A serine on an exposed helix lies at the heart of this site, with side chains from two of the binder's loops closing around it. The target is a bacterial DUF218 domain-containing protein, and the binder is a nanobody. The structures and binding effects here are all model predictions, and experiments might show something different.

Target sequence: MPSSDADLNTVARFLARRDELEPVDLIVLLGSSLLVTAKAAAEALDQGLADEILVSGGIGHSTPWLYESVRGCPDLNSIPVDGRPEAEIIADVLTVRHGVPAEKILIENRSTNCGSNALECKRLLADLGRSPRSLLLIQDPTMQRRTHASFERSWRGEAAPQFISHAPFVPEMVDGVLHPEDQWPFERFLSLLLGEIPRLQDAPAGYGPKGRDFIEHVDIPREVMDAHARVSTT

Starting nanobody: QVQLQESGGGLVQAGGSLRLSCAASGYTDGINVMGWYRQAPGKEREFVAAITSGGITRYADSVKGRFTISRDNAKNTVYLQMNSLKPEDTAVYYCAAFSIYPDGYRYWGQGTQVTVSS

Predicted structure:
């Protein structure tokens, strides 16, 4: 029988979608508590993959964890956090830590979850008269696959951009230690990771068309479903 | 949407034991992690222990070997058995629950005082 580390890793590899990078019309950086996502977006911009970053995130489930992440960084102590939308804080991280010029950053700060991230980004782009043909989506690795499906859902029945997903890393358990270290409190990581499979599952309680209809249908491999079941039940 | 009710706090002499309980009510179908945090006067709230619905546990280094977390999934209740208590364990202990529906929000209980006298 695979160890719980092996089963957690099977789920993580599935969730942390990493498509091949290529030039796109716009980088979309989704709000989370992981400052490494801002680093990934800044690197993509510096490599010339796009000319602008749209940062998306209001007040949501990851907001208190983002506040803690920023407070833990001495180089970011100039950035106020309390009561602020994620996108504004993350935009400050891009400018303060990564030197991204403010004129290259667009802000969507009304969304509260992955589904509303996609919808509010679509609305903002329409309001600005923008019609990007391709988007690079950068998100917390545990939420990357669902974020992709959320963006597909927002353009259902319309000519959609090409979406390219880039989780900044693939989480891996080795001998009971999560790598890379210090990205999340471990209990937070477990809740996010194991919660994503029920959210993705296209069933009445899930977020797919047969449930809450927040995302497009996602095919979940049997191996991933089995690994999740082994670690979620006693 | 999720309500958490702690119980079992109190005053105990160093070396003693207490058992905390936390029952979840309201919309509990999506709770996948439950745990305990604590906050001593003048300090930040800190992690103590957590348990998944599948029985995976994690403990803060300061409590390993002394505290045991357990869970009754049918009752949506988490327990913290605290043995070999020390004065530095004195804090308000907060129950936490993580729900997958909606997205991964953390819910807090009201806290229960644990005081360990020397």
């Amino acid at each position: 029988m695979p160890s719980s580390d092996a089963d957690l890793n099977t789920v993580a590899r599935f969730l942390a979608r990493r498509d091949e990078l290529e030039p796109v019309d716009l980088i979309v950086l989704l709000g989370s508590s992981l400052l490494v996502t801002a680093k990934a977006a800044a690197e993509a911009l510096d490599q010339g993959l796009a000319d602008e970053i749209l940062v998306s995130g209001g007040i949501g489930h990851s907001t208190p964890w983002l506040y803690e992440s920023v407070r833990g960084c001495p180089d970011l102590n100039s950035i106020p956090v309390d009561g602020r939308p994620e996108a504004e804080i993350i935009a400050d991280v891009l400018t303060v830590r990564h030197g991204v010029p403010a004129e290259k950053i667009l802000i969507e700060n009304r969304s509260t979850n992955c589904g509303s991230n996609a919808l509010e980004c679509k609305r903002l782009l329409a309001d600005l008269g923008r019609s990007p043909r391709s988007l690079l989506l950068i998100q917390d690795p545990t939420m990357q696959r669902r974020t992709h499906a959320s963006f597909e859902r927002s353009w259902r029945g319309e000519a959609a951009p090409q979406f390219i997903s880039h989780a900044p890393f693939v989480p891996e358990m080795v001998d009971g230690v999560l790598h890379p270290e210090d990205q999340w409190p471990f209990e937070r990581f477990l809740s996010l990771l194991l919660g994503e499979i029920p959210r993705l599952q296209d069933a009445p309680a899930g977020y797919g068309p047969k449930g809450r209809d927040f995302i497009e249908h996602v095919d979940i491999p049997r191996e991933v479903m089995d690994a999740h079941a082994r670690v979620s039940t006693t | 949407q999720v309500q958490l009710q702690e119980s079992g706090g109190g005053l105990v002499q160093a070396g003693g034991s207490l058992r905390l309980s936390c029952a979840a009510s309201g919309y509990t179908d999506g709770i996948n992690v439950m745990g305990w945090y604590r906050q001593a006067p003048g300090k930040e709230r800190e992690f103590v222990a957590a348990i998944t619905s599948g029985g995976i546990t994690r403990y803060a280094d300061s409590v390993k070997g002394r505290f045991t977390i357990s869970r009754d999934n049918a009752k949506n209740t988490v327990y913290l058995q605290m043995n070999s208590l020390k004065p530095e364990d004195t804090a308000v202990y907060y129950c936490a629950a993580f729900s997958i529906y909606p997205d991964g929000y953390r819910y807090w209980g009201q806290g229960t005082q644990v005081t360990v006298s020397s």

Numbering runs sequentially along each chain, without an antibody scheme. The serine is target S191, touched by N32 and V33 of CDR1 and F98 of CDR3. CDR2 lies against target L190 and V231, framework Y37 and F47 meet target E187, and CDR3 stretches from target H61 and W65 across to R199 and Y207. Each mutant is built on the working design, the best so far.

With P102→L in CDR3, predicted binding is much weaker than for the starting nanobody. The proline only grazes target Y207, yet the leucine mutant cannot be placed reliably. So slight a contact hardly explains the loss, though proline's rigid ring may help shape this version of the loop.

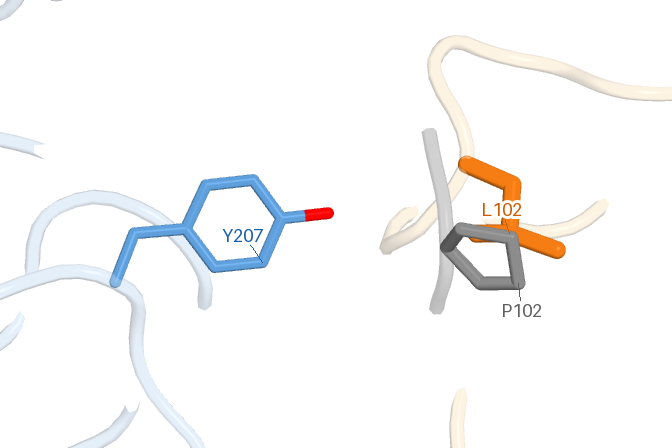
P102→L beside target Y207, with the old side chain gray, the new one orange and the target blue. These views use one predicted model apiece and draw its polar contacts as dashes; a bond that most other predictions lack is treated as absent in the text.

V33→Y in CDR1 scores far below the starting design. Valine sits against target L190 and S191, and with tyrosine no convincing complex forms. Probably the ring is too big for a position so close to the helix.

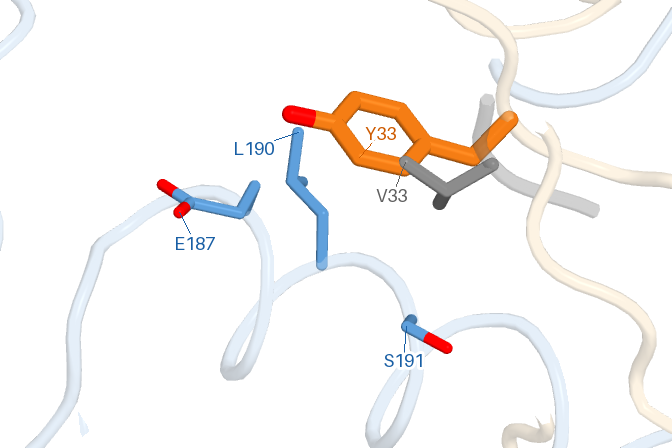
V33→Y with target E187, L190 and S191.

I100→Y in CDR3 outperforms the start in silico and becomes the working design. Like isoleucine, tyrosine lies across target G195, P198 and R199, its backbone hydrogen-bonded to R199. A glycine leaves a helix surface open, and a broad ring plausibly covers it better. The surrounding loop also adjusts: binder F98 reaches target R188, and Y101 and the P102 backbone gain hydrogen bonds to target R212 and Y207, respectively. Binder D103 gives up its bond to Y207 and its salt bridges with target R146 and R199.

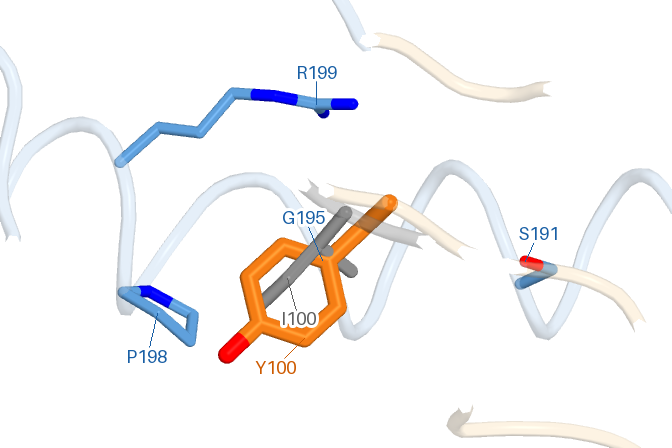
I100→Y with target G195, P198 and R199.

The double mutant R58→G/D103→Q falls far below the working design, with no dependable binding mode. In CDR2, R58 had rested on target F186, while D103 in CDR3 touched target H61. Glycine removes a side chain and glutamine removes a charge, and either could be responsible.

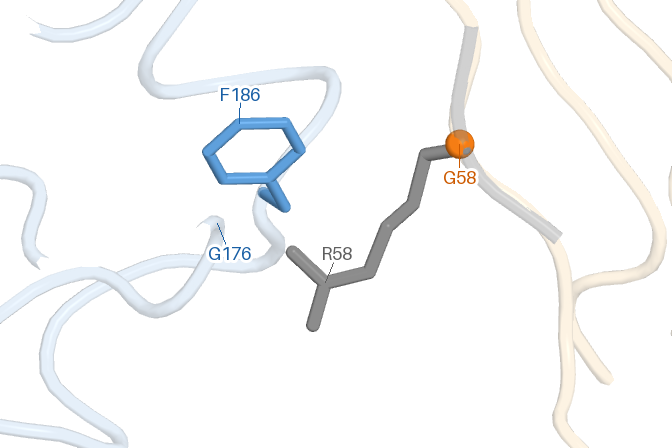
R58→G with target G176 and F186.

Predicted binding is much weaker after T52→L in CDR2. Threonine touches target L190, so leucine looks like a reasonable hydrophobic partner, but the mutant finds no clear seat on the target. The space may be too shallow for the longer side chain.

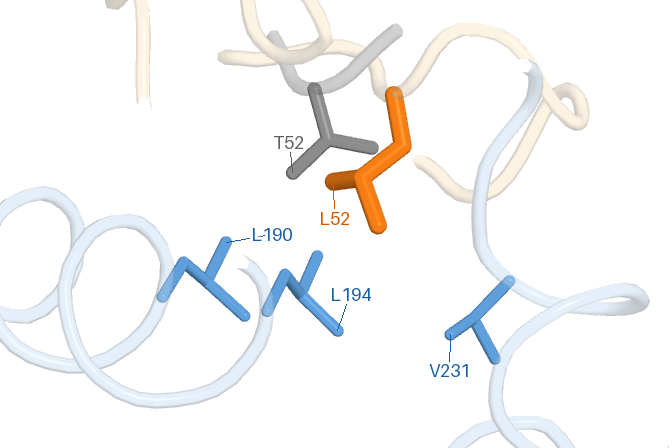
T52→L with target L190, L194 and V231.

D103→Y underperforms badly in silico. Tyrosine keeps aspartate's contact with target H61. Binder Y105 leaves target G60, while V33 gains a contact with target E187 and R106 a salt bridge with target E68. These exchanges do not explain the loss, although a small acid may suit a region flanked by target arginines better than a bulky ring does.

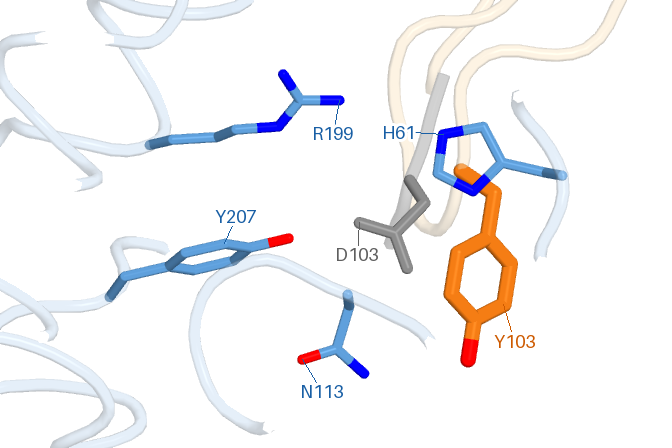
D103→Y with target H61, R199 and Y207.

The mutant R106→W, near the end of CDR3, scores far below the working design. Arginine lies against target W65, and with tryptophan the nanobody's placement becomes uncertain. A flexible cation probably suits that aromatic face, with acidic target E68 nearby, better than a second rigid indole.

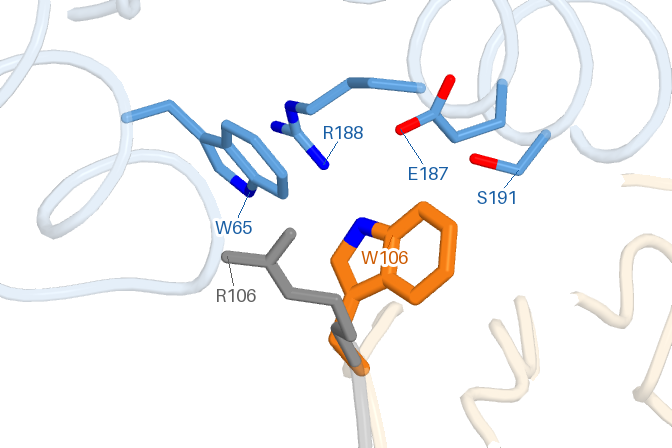
R106→W with target W65, E187 and R188.

G54→Y in CDR2 makes predicted binding much weaker. Glycine just brushes the target's C-terminal stretch, V231 to T234, and the mutant gives no trustworthy complex. The turn may need glycine's backbone freedom, or there may be no room for a ring.

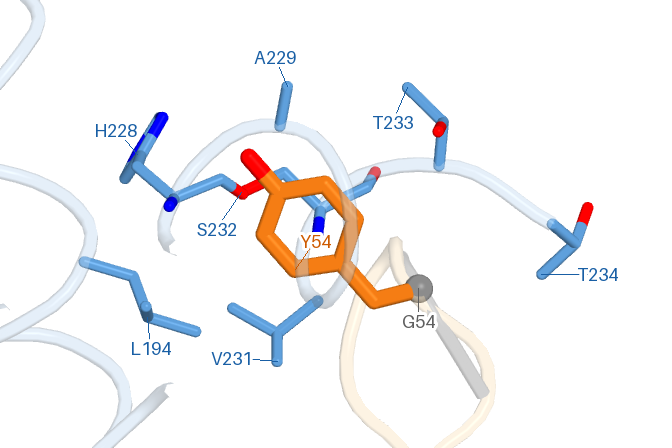
G54→Y with target L194 and V231 to T234.

Back in CDR3, Y100→N underperforms the working design in silico by a wide margin. The backbone hydrogen bond to target R199 survives, but the packing over G195, P198 and R199 is gone. New contacts elsewhere, including a salt bridge from binder R106 to target E68, do not compensate. This suggests that the position's value lies largely in covering the patch, which a short polar amide does poorly.

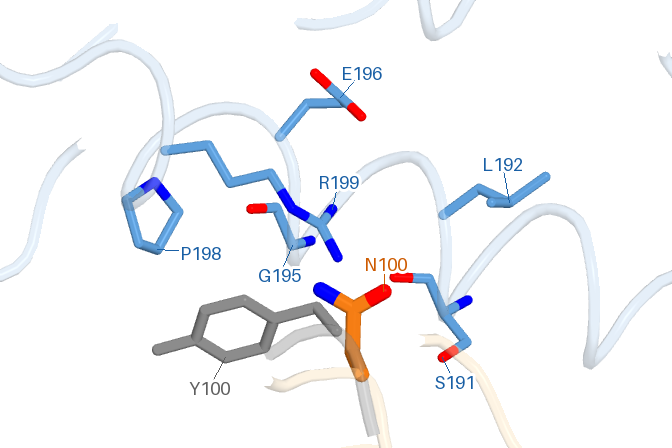
Y100→N with target G195, E196, P198 and R199.

T52→A scores above the working design and is carried forward alongside Y100. Alanine still touches target L190, and binder I56 now reaches that leucine too. Given the result with leucine at 52, the likely reading is that a smaller side chain lets CDR2 settle closer to the hydrophobic face of the helix.

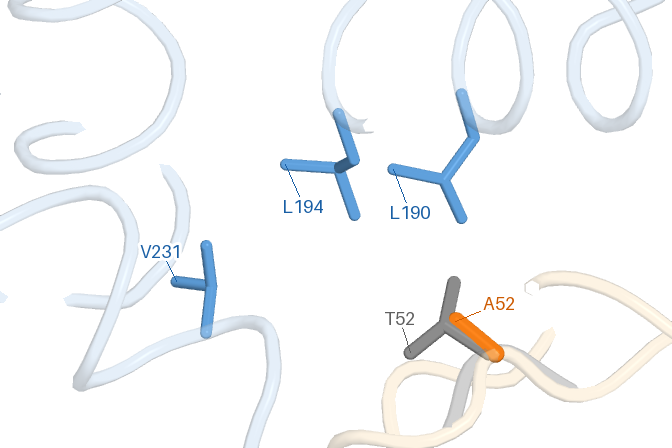
T52→A with target L190, L194 and V231.

For N32→L/R106→G, predicted binding is much weaker. Asparagine had hydrogen-bonded to both the backbone and the hydroxyl of target S191; leucine can do neither and leans on target L194 instead. Glycine at 106 gives up the contact with target W65. CDR3 loosens elsewhere too, with F98 leaving target R188 and Y100 leaving target G195. Both changes remove plausible anchors, so the cost cannot be divided between them.

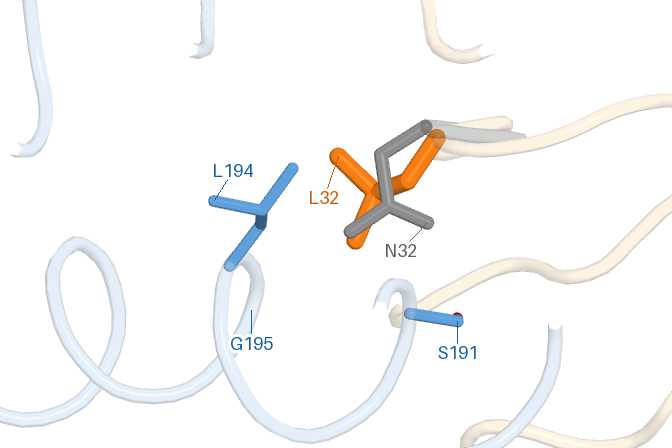
N32→L with target S191, L194 and G195.

G54→Q/F98→S scores far below the working design and has no well-defined orientation on the target. Before the changes, G54 makes a backbone-to-backbone hydrogen bond with target S232, and F98 nestles among target W65, E187, R188 and S191. Serine would probably leave a hollow there, but glutamine may also disturb the CDR2 turn.

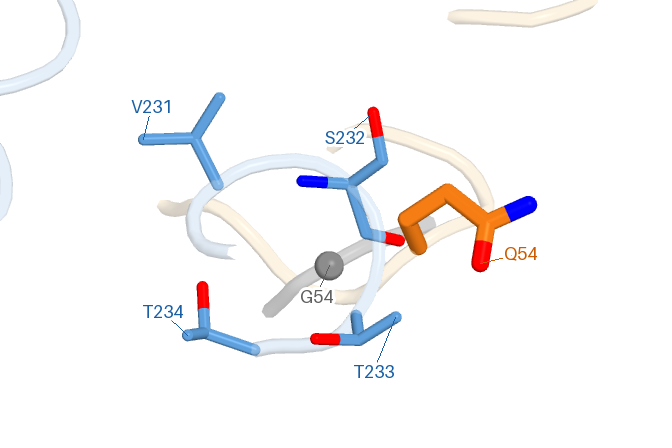
G54→Q with target V231 to T234.

S99→D/P102→L gives stronger predicted binding, and both CDR3 changes join the working design. Aspartate, like the serine before it, hardly meets target S191. Leucine trades proline's backbone hydrogen bond to target Y207 for packing against target H61. Binder D103 now touches target M143 and regains its salt bridge with R146, and binder Y101 settles on target R199, though hydrogen bonds to target S232, R212 and R188 are lost.

The same leucine was very costly alone in the starting nanobody. Here it arrives with D99, in a binder already carrying Y100 and A52, so its effect appears to depend on context. Neither new change can take the credit by itself.

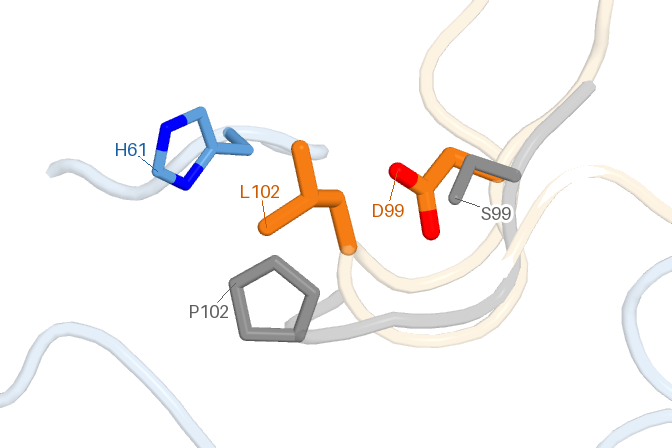
S99→D/P102→L with target H61.

G55→Y/L102→F underperforms the new working design in silico. Glycine in CDR2 had only skimmed target T234, whereas tyrosine reaches target S4 and V231, and phenylalanine keeps leucine's contact with target H61. The added packing brings no net benefit, and the contacts do not reveal which change hurts.

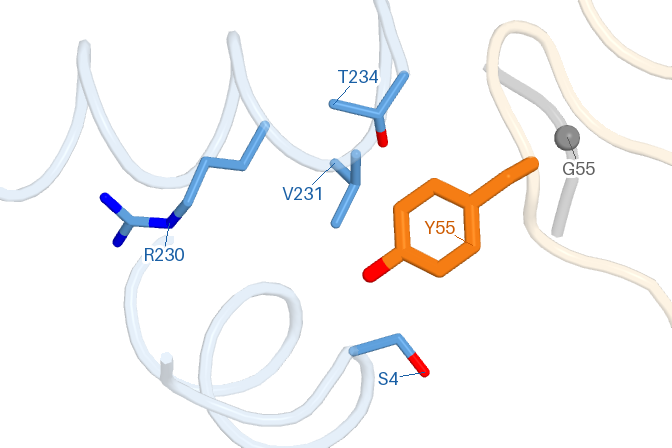
G55→Y with target S4, V231 and T234.

With Y100→V, predicted binding is weaker. Valine retains the backbone hydrogen bond to target R199 and still touches G195, but its side chain falls short of P198 and R199. Binder D103 also slips off target M143. As with asparagine, the likely problem is incomplete coverage, so hydrophobicity without reach seems insufficient.

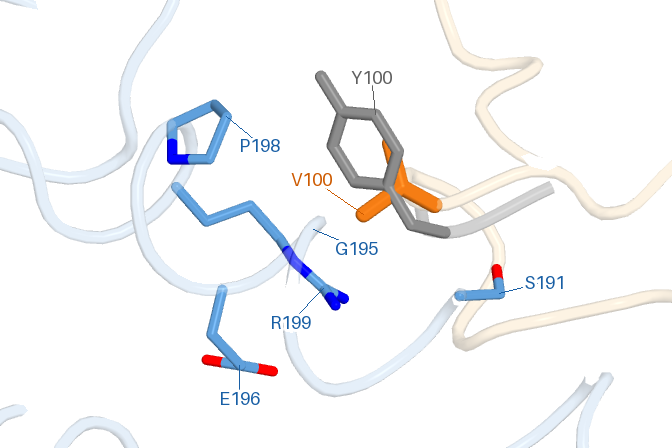
Y100→V with target G195, P198 and R199.

Y101→F scores about level with the working design, which keeps its tyrosine. Either ring lies against target R199 and Y207, suggesting that the aromatic surface does the work and the hydroxyl adds little at this stage.

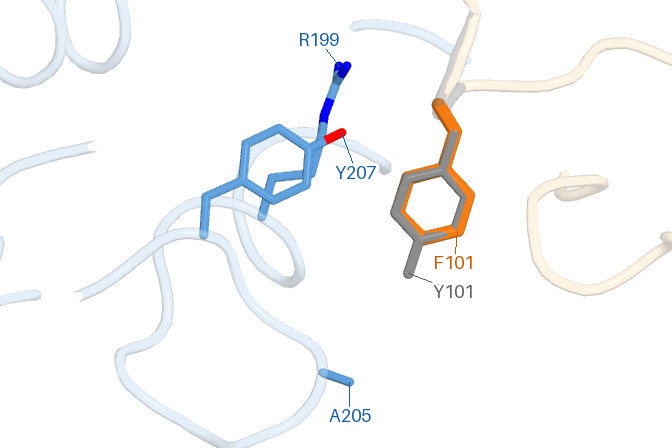
Y101→F with target R199, A205 and Y207.

G54→T underperforms heavily in silico. Threonine presses against target V231 and S232, which glycine only brushes in this design, but other contacts open up: binder I56 leaves target S4, R58 loses its hydrogen bond to the backbone of target G176, and F98 leaves target S191. A side chain here seems to push the nanobody out of position, which would also fit the tyrosine and glutamine mutants.

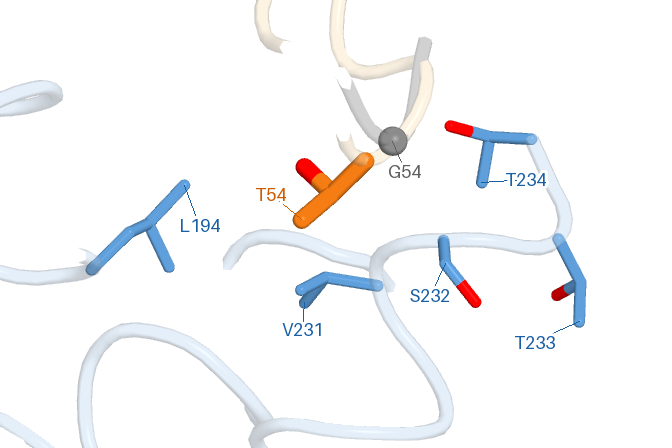
G54→T with target L194 and V231 to T234.

The best design overall carries T52→A/S99→D/I100→Y/P102→L. Its predicted binding is much stronger than that of the starting nanobody, and its interface is modelled with confidence.

Final nanobody: QVQLQESGGGLVQAGGSLRLSCAASGYTDGINVMGWYRQAPGKEREFVAAIASGGITRYADSVKGRFTISRDNAKNTVYLQMNSLKPEDTAVYYCAAFDYYLDGYRYWGQGTQVTVSS

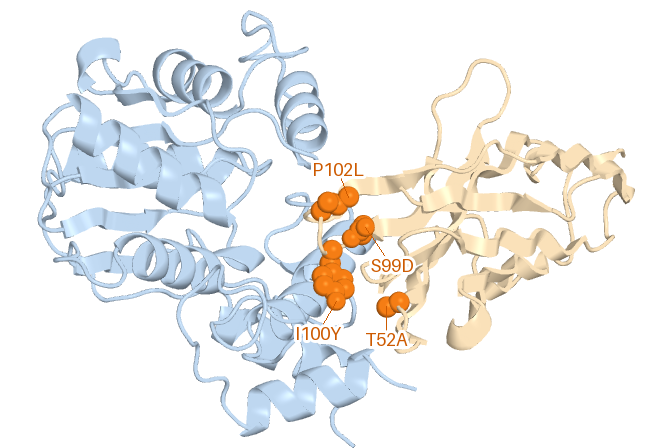
The final complex, with the target pale blue, the binder pale orange and the side chains that differ from the start as orange spheres.

The predictions favor a binder that fits closely around the helix bearing target S191. That means a hydrogen-bonding N32, a compact V33 and an aromatic F98, with Y37 and F47 meeting target E187, although the case for N32 and F98 rests on contacts and double mutants, and the framework pair is untested. In CDR3 they favor a broad ring at 100 over target G195, P198 and R199, tyrosine or phenylalanine at 101, aspartate at 103 near target R146 and R199, and arginine at 106 against target W65 and E68. Leucine at 102 is favored only in the company of D99, Y100 and A52.

In CDR2 the preference is for small residues, alanine at 52 and glycine at 54, with I56 and R58 reaching target L190, V231 and F186. The changes to avoid, as modelled, are added bulk at binder positions 33, 52 and 54, a short side chain at 100, and an aromatic ring in place of the charge at 103 or 106.